Changing a nanobody against a PEP-utilizing protein

The target is a PEP-utilizing protein from Mycobacteriales, possibly a single domain of it: MARRRAEQRRLAGIVPPTVFSGSWEPSPSSAAALAAGDTLRGVGVCGGRVRGRVRIVRPETIDDLQPGEILVAEVTDVGYTAAFCYAAAVVTELGGPMSHAAVVAREFGFPCVVDAQGATRFLPPGALVEVDGATGEIHVVELASEDGPALPGSDLSR

The starting nanobody, numbered sequentially along its chain, is: QVQLQESGGGLVQPGGSLRLSCAASGDTSNIVLMGWYRQSPGKQRELVATIFRSGSTLHVYSVKGRFTISRENAKNAWYLQMNSLKPEDTGVYYCHARRYGQALSWGQGTQVTVSS

Co-folded model of the target and the binder:
Amino acid sequence: MARRRAEQRRLAGIVPPTVFSGSWEPSPSSAAALAAGDTLRGVGVCGGRVRGRVRIVRPETIDDLQPGEILVAEVTDVGYTAAFCYAAAVVTELGGPMSHAAVVAREFGFPCVVDAQGATRFLPPGALVEVDGATGEIHVVELASEDGPALPGSDLSR
Amino acid sequence: QVQLQESGGGLVQPGGSLRLSCAASGDTSNIVLMGWYRQSPGKQRELVATIFRSGSTLHVYSVKGRFTISRENAKNAWYLQMNSLKPEDTGVYYCHARRYGQALSWGQGTQVTVSS
């Protein structure tokens, strides 16, 4: 699996697309949520690699976040401070290296990806994902199920 | 990889005090966030207090002025001093920690019951 080059030269103006399946694809998915094996990409702003269930959060549902979930939001502000203590990682659709989420991530120590365009639409709610805050990749490991497979207990890769 | 063990819960009358303790063992390197949350029966879990590696603290409004989080780095331990306890403080209290870039770690919980 080839390493992403986006981290090397942002000044070169070349950034991989935000959504791909194993390899770069020029036409991201239309309106459908990602499937297991798919990857969404943003800008990694606080390193670390963790797994957790996706929780799509809006301002009125911040309190629904459960401990250890992946907080996925359009943008964050000071109203999210308690949720950051609960989150295993944070993914935002907007923002950059100096955004609120990026700055807070360095103090709170959670892996953080910003500028993950479409994250609140493409990341399936309840799906197990792996967030890599160094590379900016969010990999869908498995979709949610009503009585689905146990989260751990298999030889996980990626 | 970090393991957390709580102690200090129990039954107390309204207005009383308790001190919860959390001890971390295993891989305790780079812990940047240490804290407590609680869950009352039939209610949502809530953050109670957090102390950061920098020494900064955060207490939620409902406990501000009554609860104080502190830490003892030499013992890899942090504490929640709970004063002026009220019946609504009843619940299971969990300590938690995060090592930089890692998943959250949680203790097993300790029961606090405030009733006359």

All structures and binding outcomes here are computer predictions, not measurements.

The first step is R98I, in the binder's CDR3, and it is predicted to leave the nanobody far less able to bind. In the parent, the best design so far, R98 hydrogen-bonds to the backbone of target A87 and F108 and rests against target G109 and F110. Isoleucine is short and has no side-chain donor, which probably explains why the variant finds no reliable binding position.

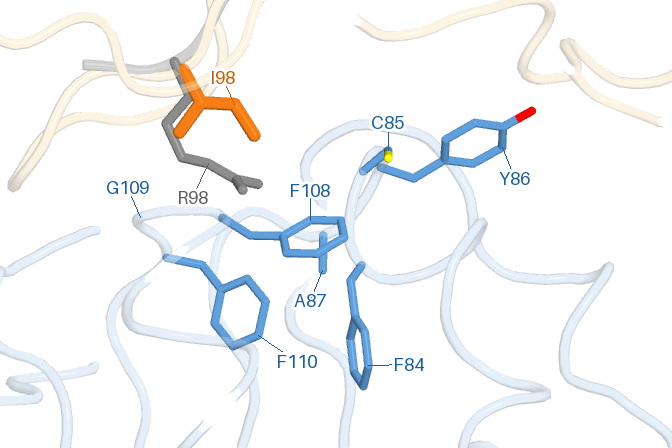
R98I overlaid on the parent's pose near target A87 and F108 to F110, with the old side chain gray, the new one orange and target residues blue. Here and below, any dashes link polar atoms that lie close in one sampled model; the text goes by what most predictions agree on, which may be fewer bonds.

With S54T, in CDR2, predicted binding appears unaffected. Serine and threonine both only graze target E107, so the added methyl group seems to matter little. Binder F52 loses its contact with that glutamate at no evident cost. The parent stays.

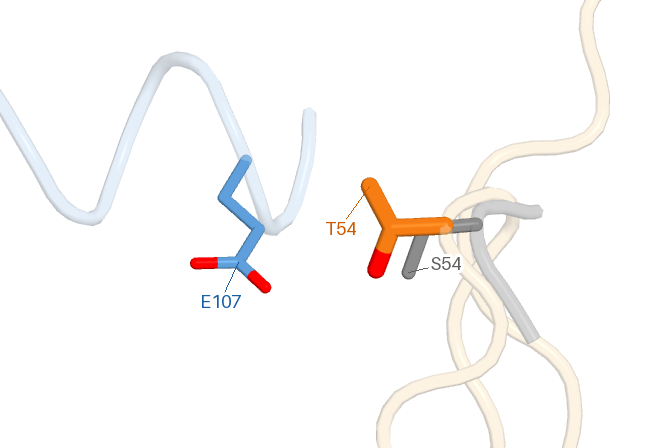
S54T beside target E107.

Versus the parent, H96L is expected to bind about equally well. This CDR3 position lies at the fringe of target C85, whether it holds a polar ring or a hydrophobic branch. Binder F52 again slips off target E107, and the change is not kept.

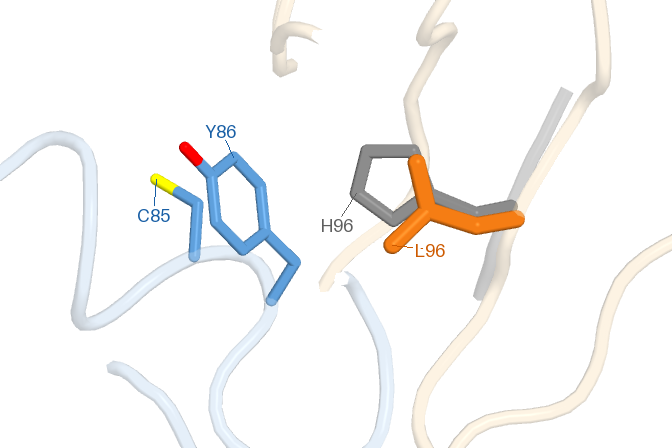
H96L near target C85 and Y86.

Next comes T50R, in CDR2, and modelled binding drops sharply. The parent's small threonine sits against C85, in a target helix. The variant has no dependable placement on the target, plausibly because a long, charged side chain cannot fit where threonine does.

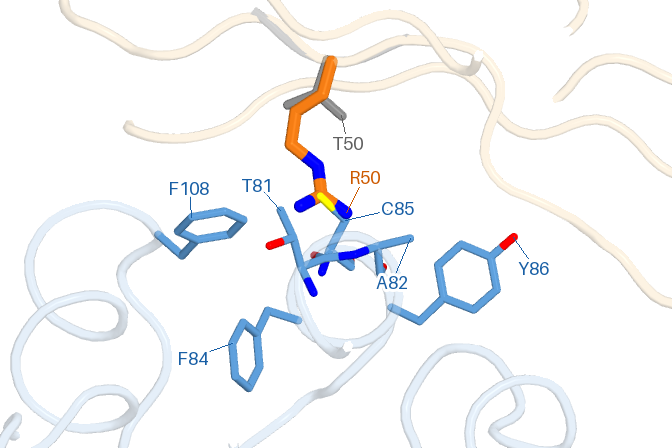
T50R overlaid on the parent's pose, with target T81, A82, F84, C85, Y86 and F108.

The G101F variant is predicted to be a much weaker binder than the parent. G101, in CDR3, makes a backbone-to-backbone hydrogen bond with target G109, and with phenylalanine no convincing complex forms. Glycine permits close approach and unusual backbone angles, and a ring may spoil either.

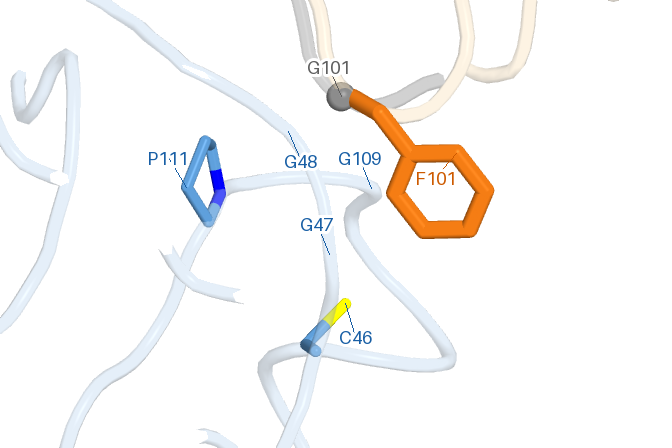
G101F near target C46, G47, G48, G109 and P111.

R98E is thought to leave the binder far less able to bind. Arginine's hydrogen bonds to the backbone of target A87 and F108 presumably go to carbonyl oxygens. Glutamate is itself an acceptor and would face those oxygens with a negative charge. The variant's position on the target is left uncertain.

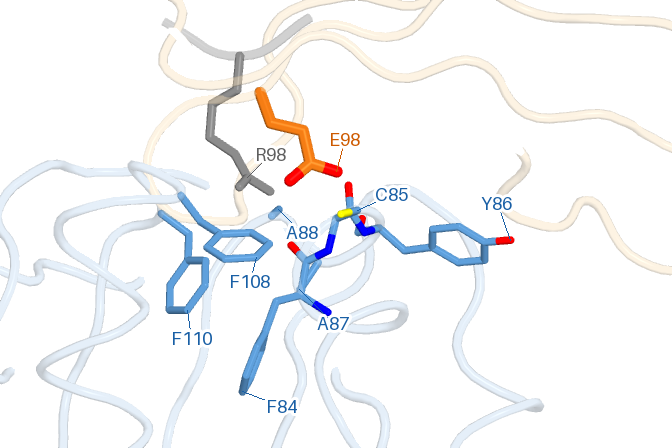
R98E overlaid on the parent's pose, with target F84 to A88, F108 and F110.

In the presence of Y100M, in CDR3, predicted binding is enhanced. Tyrosine lies against target C46, R106 and G109, while methionine keeps R106 and G109 and gives up C46. A slimmer, flexible side chain may suit this spot better than a rigid ring, though the contacts alone do not explain the gain. This variant becomes the parent.

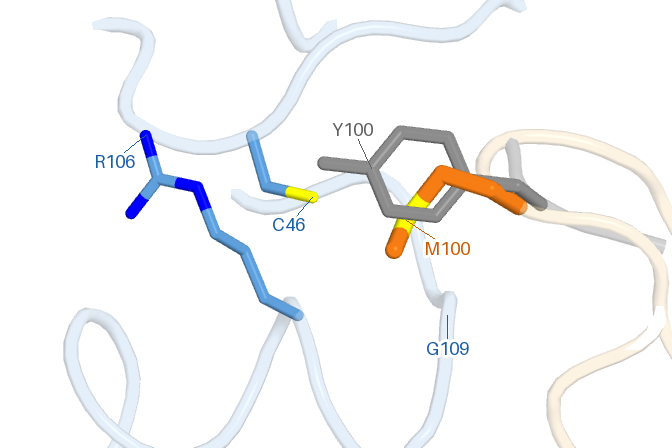
Y100M with target C46, R106 and G109.

Versus this new parent, Q102L is predicted to bind better. Both side chains at this CDR3 position only brush target V50 and G109, and elsewhere binder L33 loses a contact with target C85. Leucine may be a better neighbour for a hydrophobic valine, but no new contact confirms that. Q102L is carried forward with Y100M.

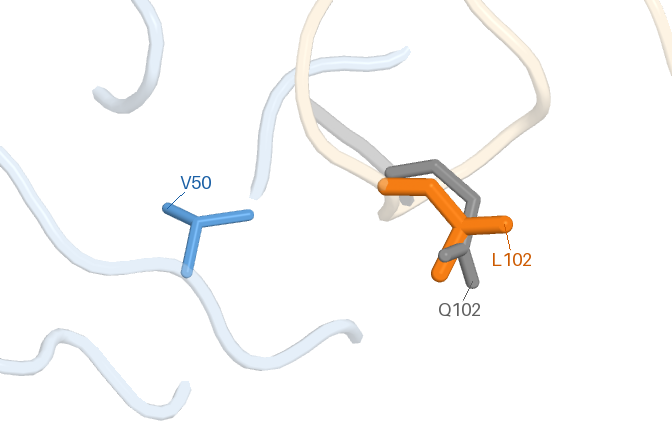
Q102L beside target V50.

The next step tries L104W, also in CDR3, and computed binding falls steeply. Leucine here makes only glancing contact with target G68, C85 and Y86. Tryptophan presses against target P67 and C85 through A88, but binder R98 comes away from target F110. The large ring probably crowds the surface that the arginine needs, so a wider footprint need not make a better interface.

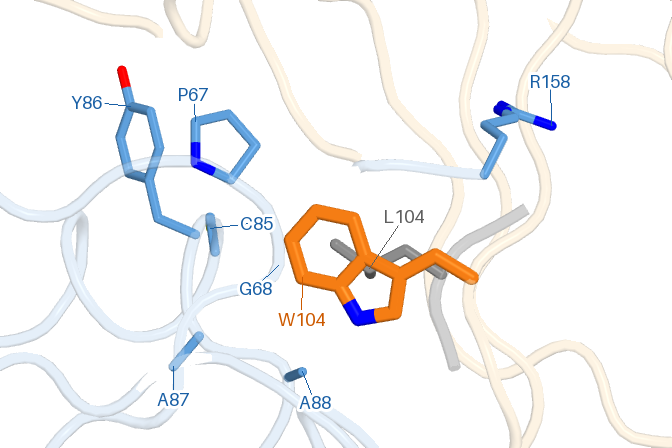
L104W with target P67, G68, C85 to A88 and R158.

The R98G variant is modelled as a far weaker binder than the parent, with no trustworthy docked arrangement. Removing the side chain removes its hydrogen bonds to target A87 and F108 and its packing against target G109 and F110. Glycine adds neither bulk nor charge, which suggests that losing arginine is damaging in itself.

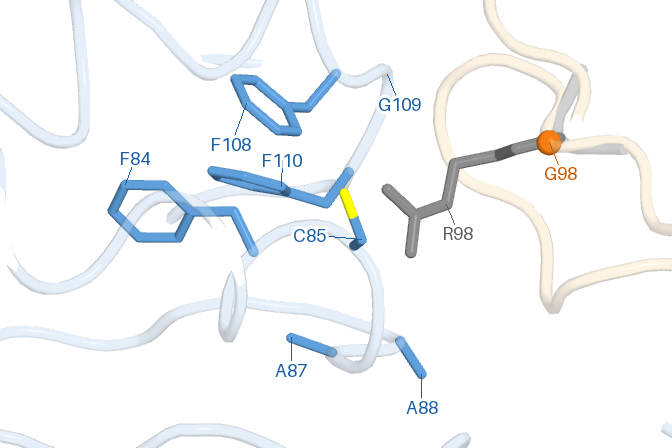
R98G overlaid on the parent's pose, with target F84, C85, A87, A88 and F108 to F110.

L104A is predicted to leave the binder better able to bind. Alanine gives up leucine's light touch on target G68, C85 and Y86 and makes no lasting contact of its own. The gains come elsewhere: binder R98 adds hydrogen bonds to the backbone of target F84 and C85, and binder G101 adds a backbone hydrogen bond with target R49. Read alongside the tryptophan result, this suggests that less bulk at 104 lets CDR3 settle closer. L104A joins the parent.

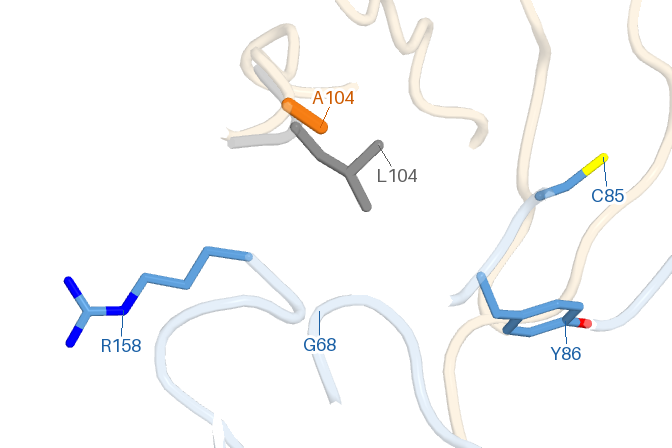
L104A with target G68, C85, Y86 and R158.

With T50L, modelled binding appears greatly diminished. Leucine keeps threonine's contact with target C85 and also reaches target F108. However, the binder's framework residue Y37 shifts from target P67 toward C85, and binder G101 loses its bond to target R49. The larger side chain seems to push the nanobody out of register. Since arginine also fares badly here, limited room is a likely common cause.

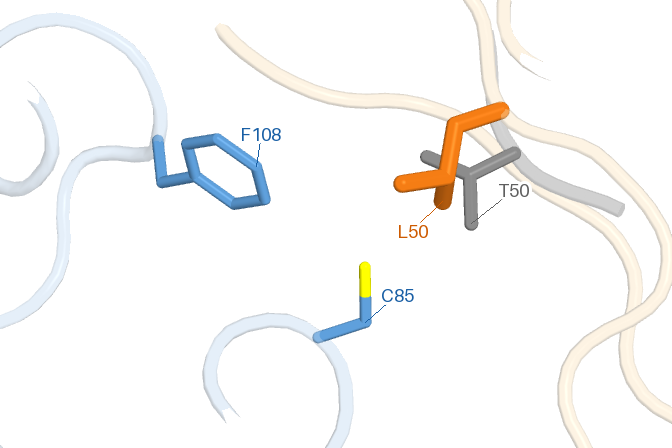
T50L with target C85 and F108.

Versus the parent, F52Y is expected to bind far worse. In CDR2, F52 lies against E107 and F108 of a target helix, whereas the tyrosine variant cannot be placed with confidence. The only addition is a hydroxyl group, which may lack room or a hydrogen-bond partner, although there are no contacts to settle this.

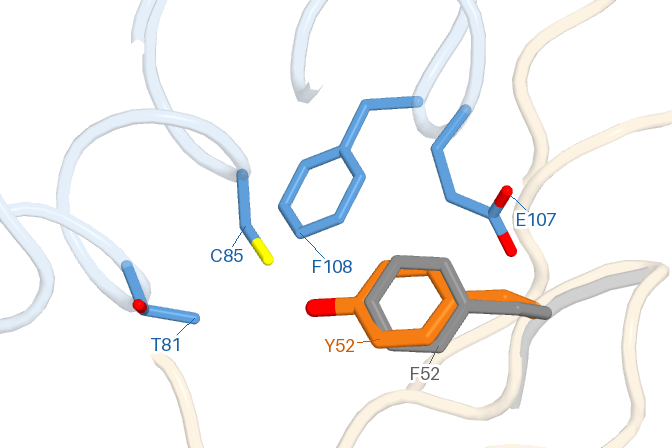
F52Y with target T81, C85, E107 and F108.

R98H is tried next, and predicted binding plunges. In the current parent, arginine bonds to the backbone of target F84, C85, A87 and F108. Histidine can donate hydrogen bonds, but it is shorter and usually neutral, and the variant yields no credible complex. Together with isoleucine, glutamate and glycine, it points to a need for arginine's reach and its broad, positively charged tip.

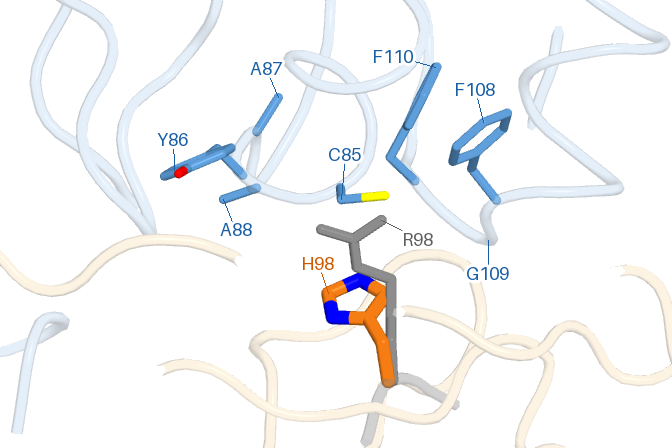
R98H overlaid on the parent's pose, with target C85 to A88 and F108 to F110.

The G101Y variant is computed to be a much weaker binder than the parent. Tyrosine lies on target G47 and G48, but glycine's backbone bonds with target R49 and G109 are gone. Other contacts go too: binder Y37 with target P67, binder R98 with target F110, and binder M100 with target R106. As with phenylalanine, a ring apparently keeps the loop from seating properly.

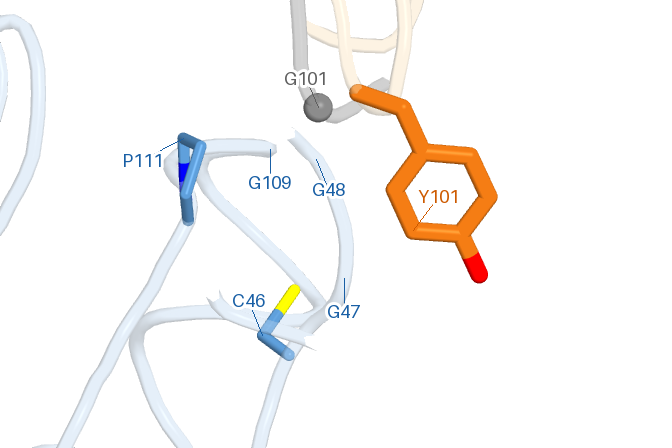
G101Y with target C46, G47, G48, G109 and P111.

M100E is thought to leave the binder about as able to bind as the parent. Methionine rests on target R106 and G109, while glutamate merely skims G109 and forms no salt bridge with R106. Methionine's packing therefore seems dispensable, and its earlier benefit may have come from removing the tyrosine ring. The parent keeps methionine.

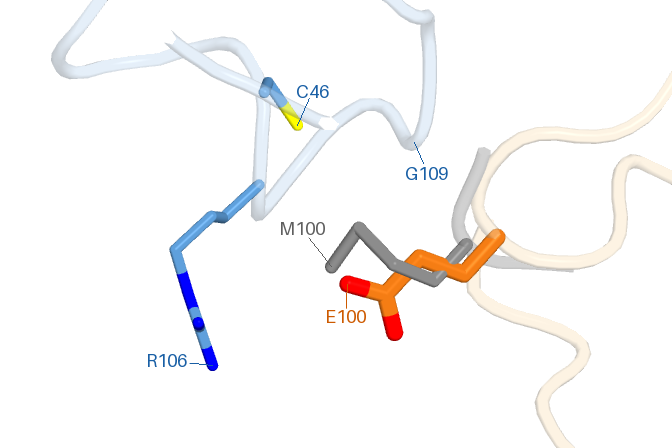
M100E with target C46, R106 and G109.

The best design overall is Y100M+Q102L+L104A, which is predicted to bind far better than the start and has a confidently modelled interface. Its sequence is: QVQLQESGGGLVQPGGSLRLSCAASGDTSNIVLMGWYRQSPGKQRELVATIFRSGSTLHVYSVKGRFTISRENAKNAWYLQMNSLKPEDTGVYYCHARRMGLAASWGQGTQVTVSS

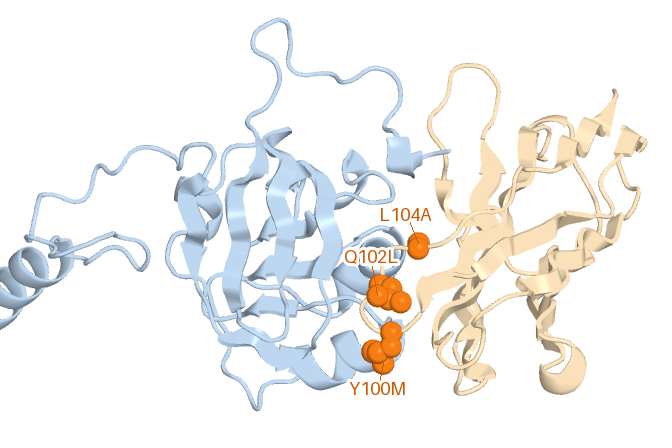
The final complex, with the target pale blue, the binder pale orange and the side chains that differ from the start as orange spheres.

The predictions favor a binder that meets this target's exposed backbone at close range. Arginine at binder position 98 is central, bonding to the backbone of target F84, C85, A87 and F108 and packing against target G109 and F110. Glycine at binder 101 pairs with the backbone of target R49 and G109. In CDR2, the predictions favor a small threonine at 50 against target C85 and phenylalanine at 52 against target E107 and F108.

Other binder residues complete the modelled interface, though they are not varied here. L33 meets target F108, Y37 and L47 engage target C85 and Y86, Y37 and W106 rest on target P67, and Q44 hydrogen-bonds to target Q66.

Around this core, the predictions favor a flexible, non-aromatic side chain at binder 100, leucine over glutamine at 102, and a small residue such as alanine at 104. Binder positions 54 and 96 tolerate the changes tried. The changes to avoid are replacing R98, putting a ring at 101, adding a hydroxyl to F52, and enlarging 50 or 104, since extra bulk can gain local contacts while disturbing those that appear to hold the complex together.